# Mutating a nanobody against a RelE/ParE family toxin

The target was a type II toxin-antitoxin system RelE/ParE family toxin from Carbonactinospora thermoautotrophica.

Target sequence: MAYRIIFDPYADAVRKTLPLAAKVALRALLAALARDPTVVGRSVGGNPFHRSASFGKHGLVFYFDDMRQTITIKEIIWAK

Starting nanobody, numbered sequentially like the target: QVKLQQSGGGLVQPGGSLRLSCAASESISSIYAVGWYRQAPGNQRELVATIYGHSIIDYADSVKGRFTISRDNAKNTVYLQMNNLEPGDTAVYYCNLKILLPGRDLDDYWGQGTQVTVSS

Modelled complex:
């Protein structure tokens, strides 16, 4: 059962500035998250709804899993 | 090299309030997390509050509803507002900055520490 992926406005703005290699890697991560987020990423801090996952060589996302088949991408970081 | 300068802290009575500040020496572009830890004598350093990226905030259960983390990006400063302080909050408080580096390594920076003592 596929997950819906939503971007917060801040994360969407960052997505648009990514170099091509990062955009390609991010797309692959989003596909994996939509298919089965339980095998991708890990929780951050003590909150099970807050998670992180890496993409490509220099990238990390923070996302929210509402446990109702929706993933909200909250932060995108690509180390320069 | 980033340096973190802490200010605030001190001695207060139970129920009192304090505000801790931590200023970074320069603007940082790839922040993984910024936050506050504390360590009481004989204990391990524990997380108090952190901001992941720009907006994801996590608090230790023991401080929820009493402590508020915030930051001022223009001043490169993070704050911890501590209200309704209890003797169990007595500790040295450290700010921490984690930067995401190329290759997905994390680079850790710590402030010098600020004593907070809650005693009647």
């Amino acid at each position: 059962m596929a997950y819906r992926i939503i971007f917060d406005p801040y994360a969407d703005a960052v997505r648009k500035t990514l170099p091509l290699a990062a955009k390609v890697a991010l797309r692959a991560l989003l596909a994996a998250l939509a298919r089965d987020p339980t095998v991708v990423g890990r929780s951050v801090g003590g909150n099970p709804f807050h998670r992180s996952a890496s993409f490509g060589k220099h990238g990390l996302v923070f996302y929210f899993d509402d446990m109702r088949q929706t993933i909200t991408i909250k932060e995108i970081i690509w180390a320069k | 090299q980033v340096k973190l300068q802490q200010s605030g802290g001190g001695l207060v009575q139970p129920g009192g309030s304090l505000r801790l500040s931590c200023a970074a020496s320069e603007s940082i572009s790839s922040i993984y997390a910024v936050g506050w830890y504390r360590q009481a004598p004989g204990n391990q350093r524990e997380l108090v509050a952190t901001i992941y990226g720009h907006s994801i905030i996590d608090y230790a259960d023991s401080v929820k509803g009493r402590f508020t983390i915030s930051r001022d990006n223009a001043k490169n400063t993070v704050y911890l507002q501590m209200n309704n302080l209890e003797p169990g909050d007595t500790a040295v408080y450290y700010c921490n900055l984690k930067i995401l580096l190329p290759g997905r390594d994390l680079d850790d920076y710590w402030g010098q520490g600020t004593q907070v003592t809650v005693s009647s």

All structures and binding effects here were computed rather than measured, so they may be mistaken.

## Round 1

Tyr32 to Trp, His54 to Asn, Ile56 to His and Pro102 to Val: a far worse predicted binder. In the parent sequence, these residues touched the target at Leu60 and Phe62 (Tyr32), Tyr10 and Glu75 (His54), His50, Phe62, Lys74 and Glu75 (Ile56), and Ala79 and Lys80 (Pro102). The variant had no reliable pose, and no single mutation could be blamed.

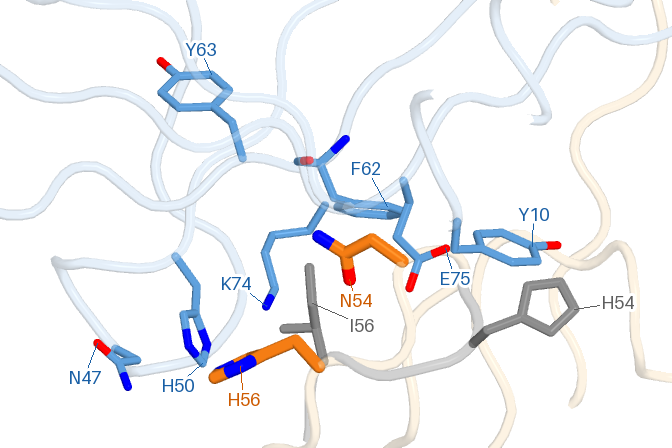
Ile56 to His and His54 to Asn, overlaid on the parent's pose near target Phe62 and Glu75, with old side chains gray, new ones orange and target residues blue. Dashes in these pictures mark polar contacts in a single prediction; a bond that most other predictions lack is treated as absent in the text.

## Round 2

Carrying Tyr32 to Gly, Tyr52 to Phe, His54 to Tyr and Gly103 to Lys, the modelled complex appeared far less stable than the parent's and could not be placed with confidence. Gly32 removed a ring from the target's Leu60 and Phe62, and Phe52 lacked the hydroxyl for hydrogen bonding to the target's Gly45 backbone. Either might have contributed, as might the other two.

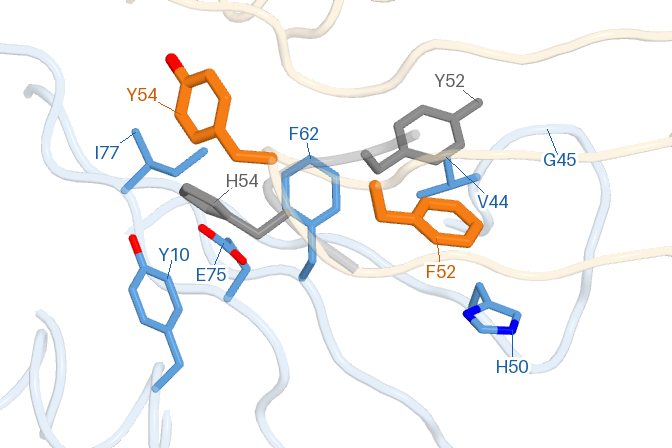
Tyr52 to Phe and His54 to Tyr near target Val44, Gly45 and Glu75.

## Round 3

The Arg104 to Leu substitution enhanced predicted affinity and entered the parent sequence. In CDR3, arginine had lain against the target's Ser54, Lys57 and His58 and hydrogen bonded to its Gly56 backbone. Leucine settled on the target's His58 and Gly59, while binder Leu100 gained contact with target Leu60. Compact, nonpolar packing probably suited this spot better than a positive charge beside a lysine.

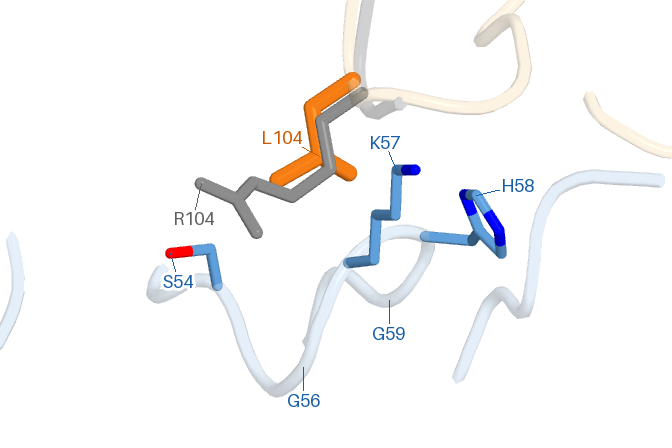
Arg104 to Leu beside target Lys57, His58 and Gly59.

## Round 4

What Pro102 to Ile did, basically, was reduce predicted binding. Isoleucine kept the target's Lys80 but traded Ala79 for His58, and binder Leu100 lost target Leu60. Proline's rigid ring may have been holding CDR3 in a useful shape.

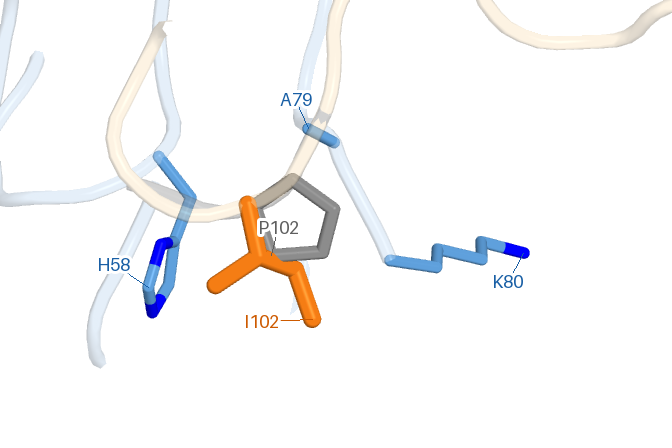
Pro102 to Ile among target His58, Ala79 and Lys80.

## Round 5

Gly53 to Arg: a much worse binder in the prediction, with no dependable pose. This CDR2 glycine had only grazed the target's Phe62 and Glu75. A possible salt bridge to that glutamate brought no rescue, suggesting that the site lacked room or the loop needed glycine's backbone freedom.

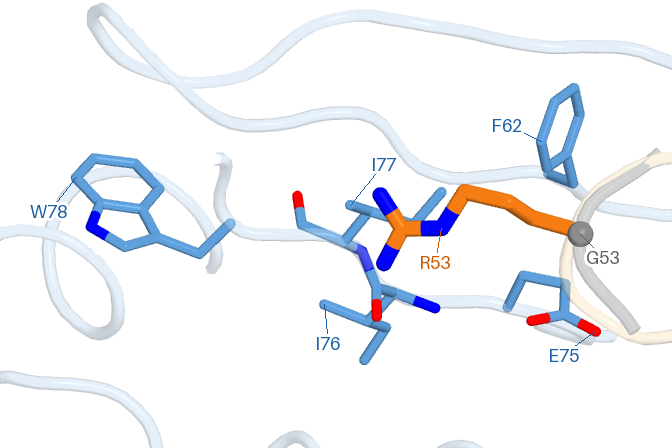
Gly53 to Arg, overlaid on the parent's pose near target Phe62 and Glu75.

## Round 6

With Gly53 to Glu and Pro102 to Ile, the computed complex looked far less stable than the parent's. Ile102 alone had still given a defined pose, whereas this pair did not, which pointed to Glu53. Opposite charges had now fared badly there, so size or backbone shape seemed the likelier problem.

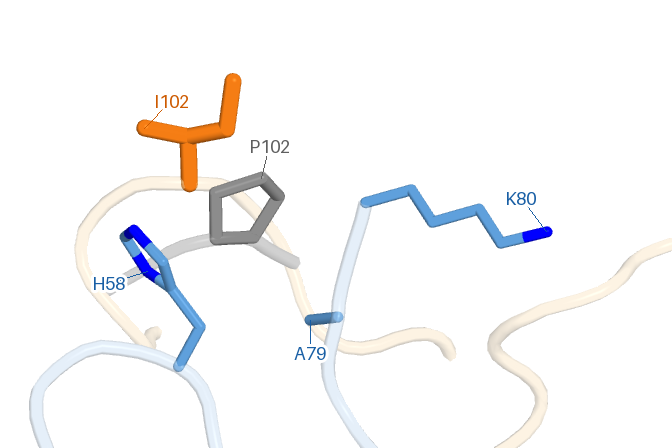
Pro102 to Ile, overlaid on the parent's pose by target His58, Ala79 and Lys80.

## Round 7

The Ser30 to Asn substitution raised predicted affinity and was kept. In CDR1, serine had only skimmed the target's Ile77 through Lys80, while the longer asparagine rested against Ile77. That firmer contact may have outweighed binder Pro102 losing its packing on target Ala79 and Lys80.

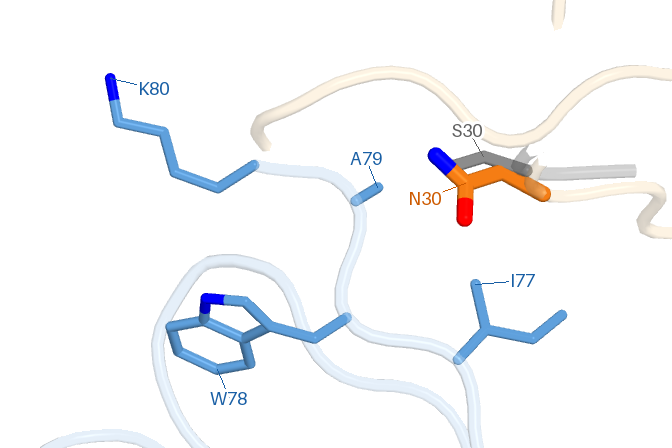
Ser30 to Asn beside target Ile77, Trp78, Ala79 and Lys80.

## Round 8

Together, Ala33 to Ser and Tyr52 to His boosted predicted binding, and both joined the parent sequence. Position 33 made no lasting target contact before or after. His52 kept tyrosine's packing on the target's Val44 and Phe62 but lost the hydrogen bond to Gly45. Meanwhile, binder Ile56 gained target Phe64, and binder Asp58 gained target Gly45 and His50. The smaller ring perhaps let CDR2 sit closer, though neither mutation was tested alone.

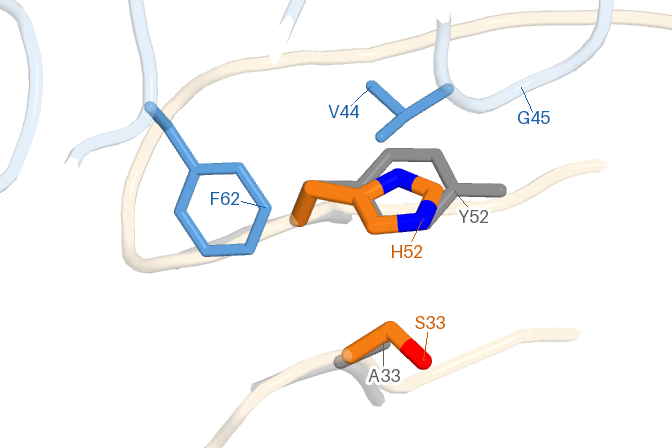
Tyr52 to His and Ala33 to Ser, with target Val44, Gly45 and Phe62.

## Round 9

Ile28 to Asn: essentially no change in predicted binding, so the parent sequence stayed. Neither side chain steadily touched the target, and a new contact between binder Leu47 and target Gly45 brought no evident benefit.

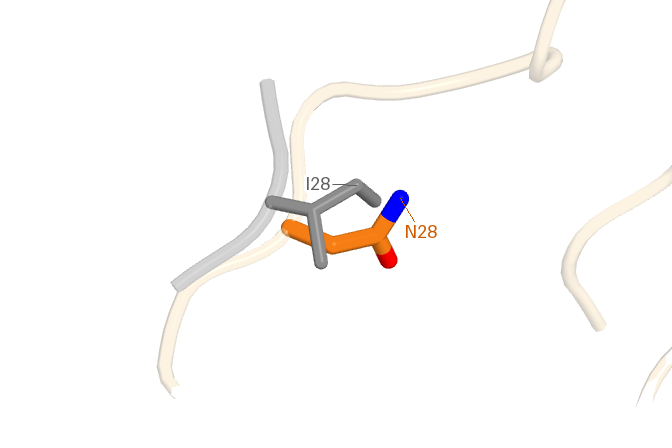
Ile28 to Asn, with no target residue close enough to draw.

## Round 10

Carrying Ile28 to Asn, Thr50 to Val, Ser55 to Phe and Gly103 to Ser, the modelled complex appeared more stable, and this became the parent sequence. Ser55 had by now only brushed the target's Lys74, whereas phenylalanine spread across Tyr10, Lys74 and Glu75, as binder His54 let go of Tyr10. A ring against a tyrosine and two long side chains plausibly helped, but its effect was not isolated.

Asn28 stayed clear of the target, and Val50, like threonine, only grazed target Gly45. Position 103 lost its backbone hydrogen bond to target His58, but binder Pro102 took over that bond and regained target Ala79.

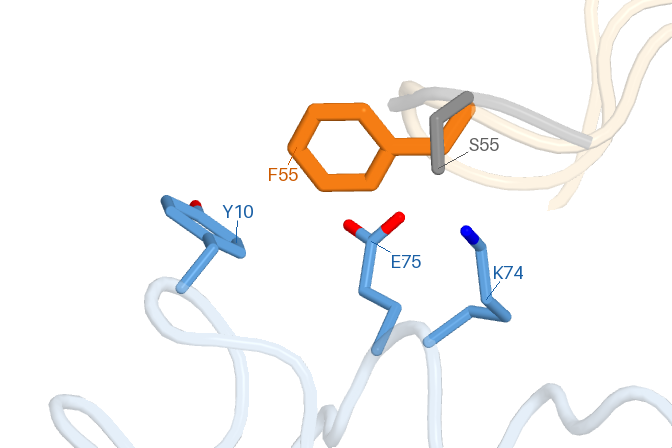
Ser55 to Phe against target Tyr10, Lys74 and Glu75.

## Round 11

The Asp58 to Gly substitution sharply reduced predicted affinity. The CDR2 aspartate had leaned on the target's Gly45 and His50 and hydrogen bonded to Asn47 and His50. Glycine kept none of this, and binder Phe55 lost target Lys74, suggesting that the carboxylate anchored the loop.

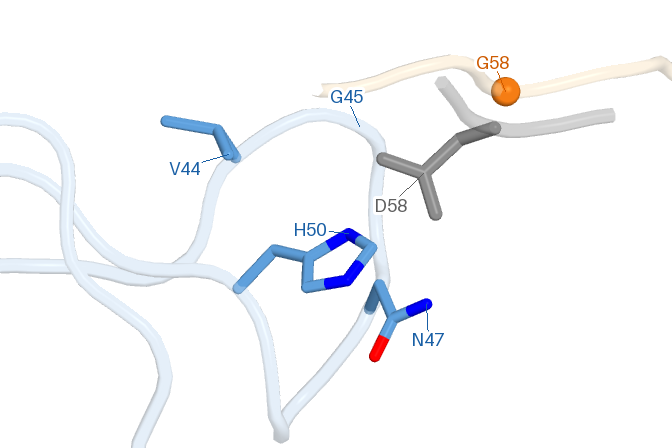
Asp58 to Gly near target Gly45, Asn47 and His50.

## Round 12

What Leu104 to Ala did was weaken predicted binding. Alanine gave up the target's His58 and Gly59 and hardly reached Lys57, while binder Leu100 lost target Leu60. Leucine's advantage therefore seemed to involve filling space, beyond simply removing arginine's charge.

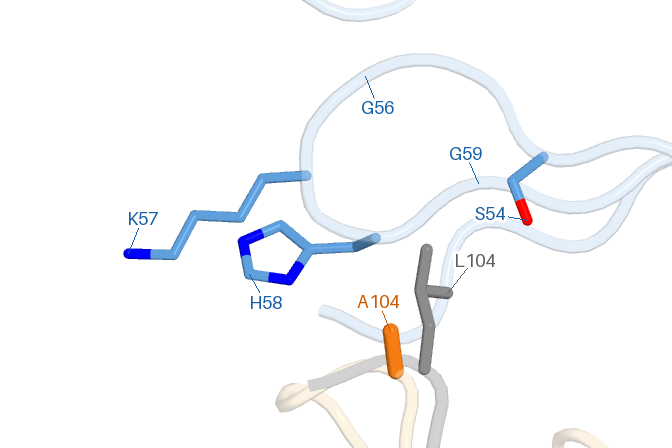
Leu104 to Ala near target Lys57, His58 and Gly59.

## Round 13

Phe55 to Pro with Leu104 to Met: a far worse predicted binder, lacking a trustworthy pose. Proline removed the ring covering the target's Tyr10, Lys74 and Glu75 and may have distorted CDR2. Methionine was a milder change beside target His58 and Gly59, but the two effects could not be separated.

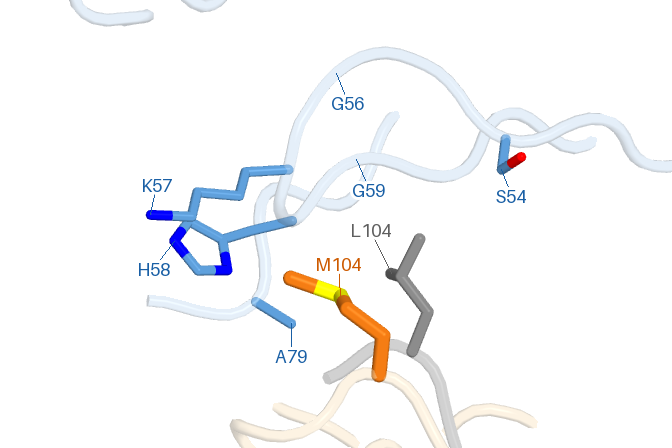
Leu104 to Met, overlaid on the parent's pose near target His58 and Gly59.

## Round 14

With Gly53 to Tyr, Leu100 to Thr, Leu101 to Met and Leu104 to Asp, the computed complex appeared much less stable, and its pose was uncertain. Leu100 had sat on the target's nonpolar Leu60, Ile77 and Ala79, while Leu101 only skimmed Ala79. Making positions 100 and 104 polar probably cost packing, though bulk at 53 might have been enough by itself.

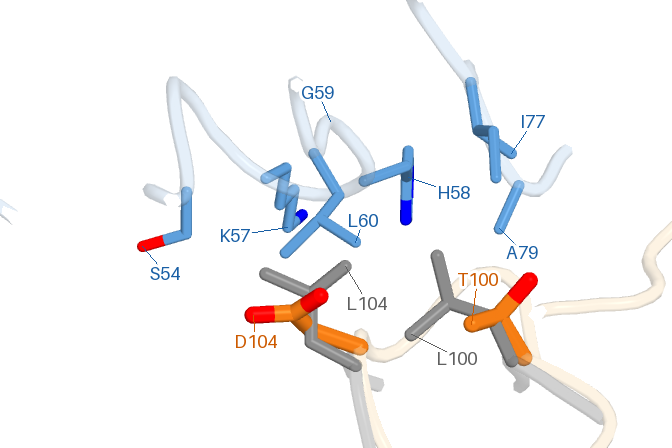
Leu104 to Asp and Leu100 to Thr, overlaid on the parent's pose near target His58, Leu60 and Ile77.

## Round 15

The Asp58 to His substitution lowered predicted affinity. Histidine still touched the target's Gly45 but lost both hydrogen bonds, to Asn47 and His50, and binder Ile56 slipped off target Lys74. The remaining packing may explain why it fared less badly than glycine.

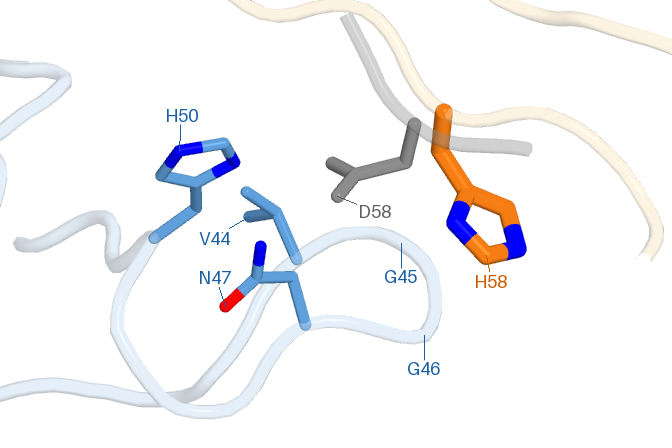
Binder Asp58 to His near target Gly45, Asn47 and His50.

## Round 16

Asp58 to Leu and Pro102 to Met together reduced predicted binding. Leucine met the target's Val44 and Asn47 but could not replace aspartate's hydrogen bonds. Met102 retained the backbone bond to target His58 and packed against His58, Ala79 and Lys80. Binder His54 recovered target Tyr10, but Asn30 lost target Ile77, and Phe55 and Ile56 lost target Lys74. The result fitted a need for aspartate at 58, without clearing Met102.

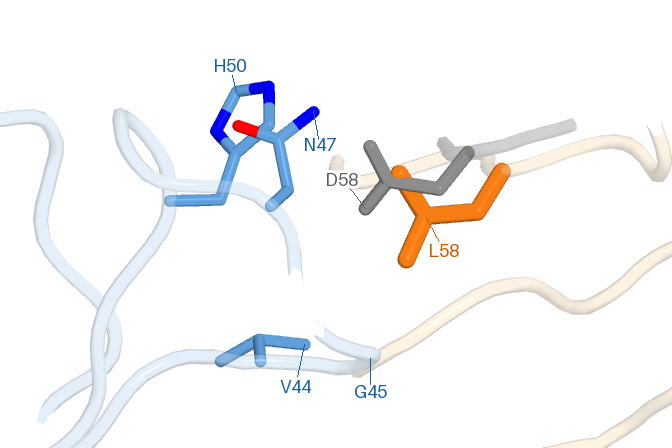
Asp58 to Leu near target Val44, Asn47 and His50.

## Round 17

Gly53 to Asn, Leu100 to Pro, Pro102 to Gly and Leu104 to Tyr: a much worse predicted binder, with no convincing pose. These replaced both leucines that packed CDR3 against the target, moved a proline within that loop and added a side chain at 53. Any of them could have been responsible.

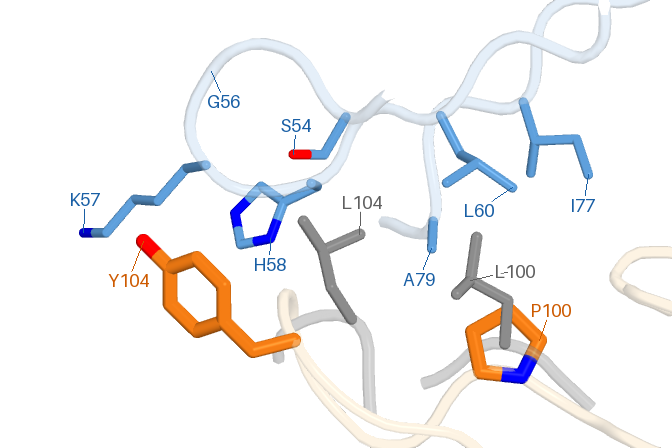
Leu104 to Tyr and Leu100 to Pro, overlaid on the parent's pose near target His58, Leu60 and Ile77.

## Round 18

Carrying Leu100 to Phe, the modelled complex appeared far less stable than the parent's. Phenylalanine touched the same target residues, Leu60, Ile77 and Ala79, but binder Asn30 lost target Ile77 and binder Pro102 shifted from target Ala79 to Lys80. The ring may have crowded its neighbors, though these contacts did not fully explain so large a drop.

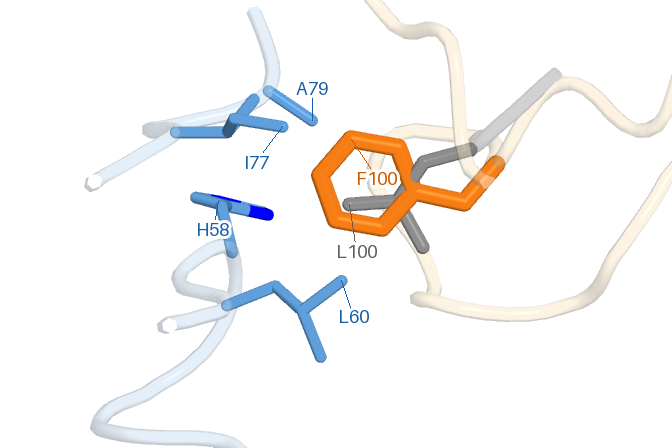
Leu100 to Phe among target Leu60, Ile77 and Ala79.

## What the predictions favored

The best design came from round 10, with a confidently modelled interface and far better predicted binding than the start.

Final sequence: QVKLQQSGGGLVQPGGSLRLSCAASESNSNIYSVGWYRQAPGNQRELVAVIHGHFIIDYADSVKGRFTISRDNAKNTVYLQMNNLEPGDTAVYYCNLKILLPSLDLDDYWGQGTQVTVSS

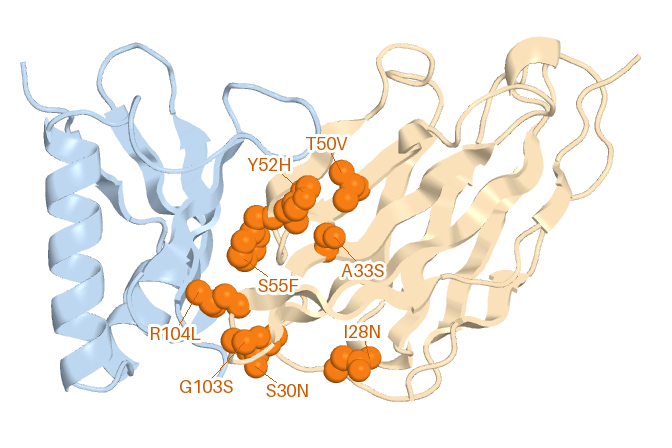
The final complex, with the target pale blue, the binder pale orange and side chains that differ from the start as orange spheres.

In CDR2, the predictions favored glycine at 53 and aspartate at 58, hydrogen bonded to the target's Asn47 and His50. Binder Tyr32, His52 and Ile56 surrounded target Phe62 with rings and a nonpolar side chain. His54 hydrogen bonded to target Glu75, and Phe55 covered target Tyr10 and Lys74, although none of these five was tested alone.

In CDR3, they favored leucine at 100 on the target's Leu60, Ile77 and Ala79, proline at 102, and leucine at 104 against target His58 and Gly59. In CDR1, asparagine at 30 was preferred to serine beside target Ile77.

The changes to avoid, by these predictions, were adding a side chain at 53, removing the carboxylate at 58, enlarging Leu100 to phenylalanine, replacing Pro102 with isoleucine, and putting alanine or arginine at 104.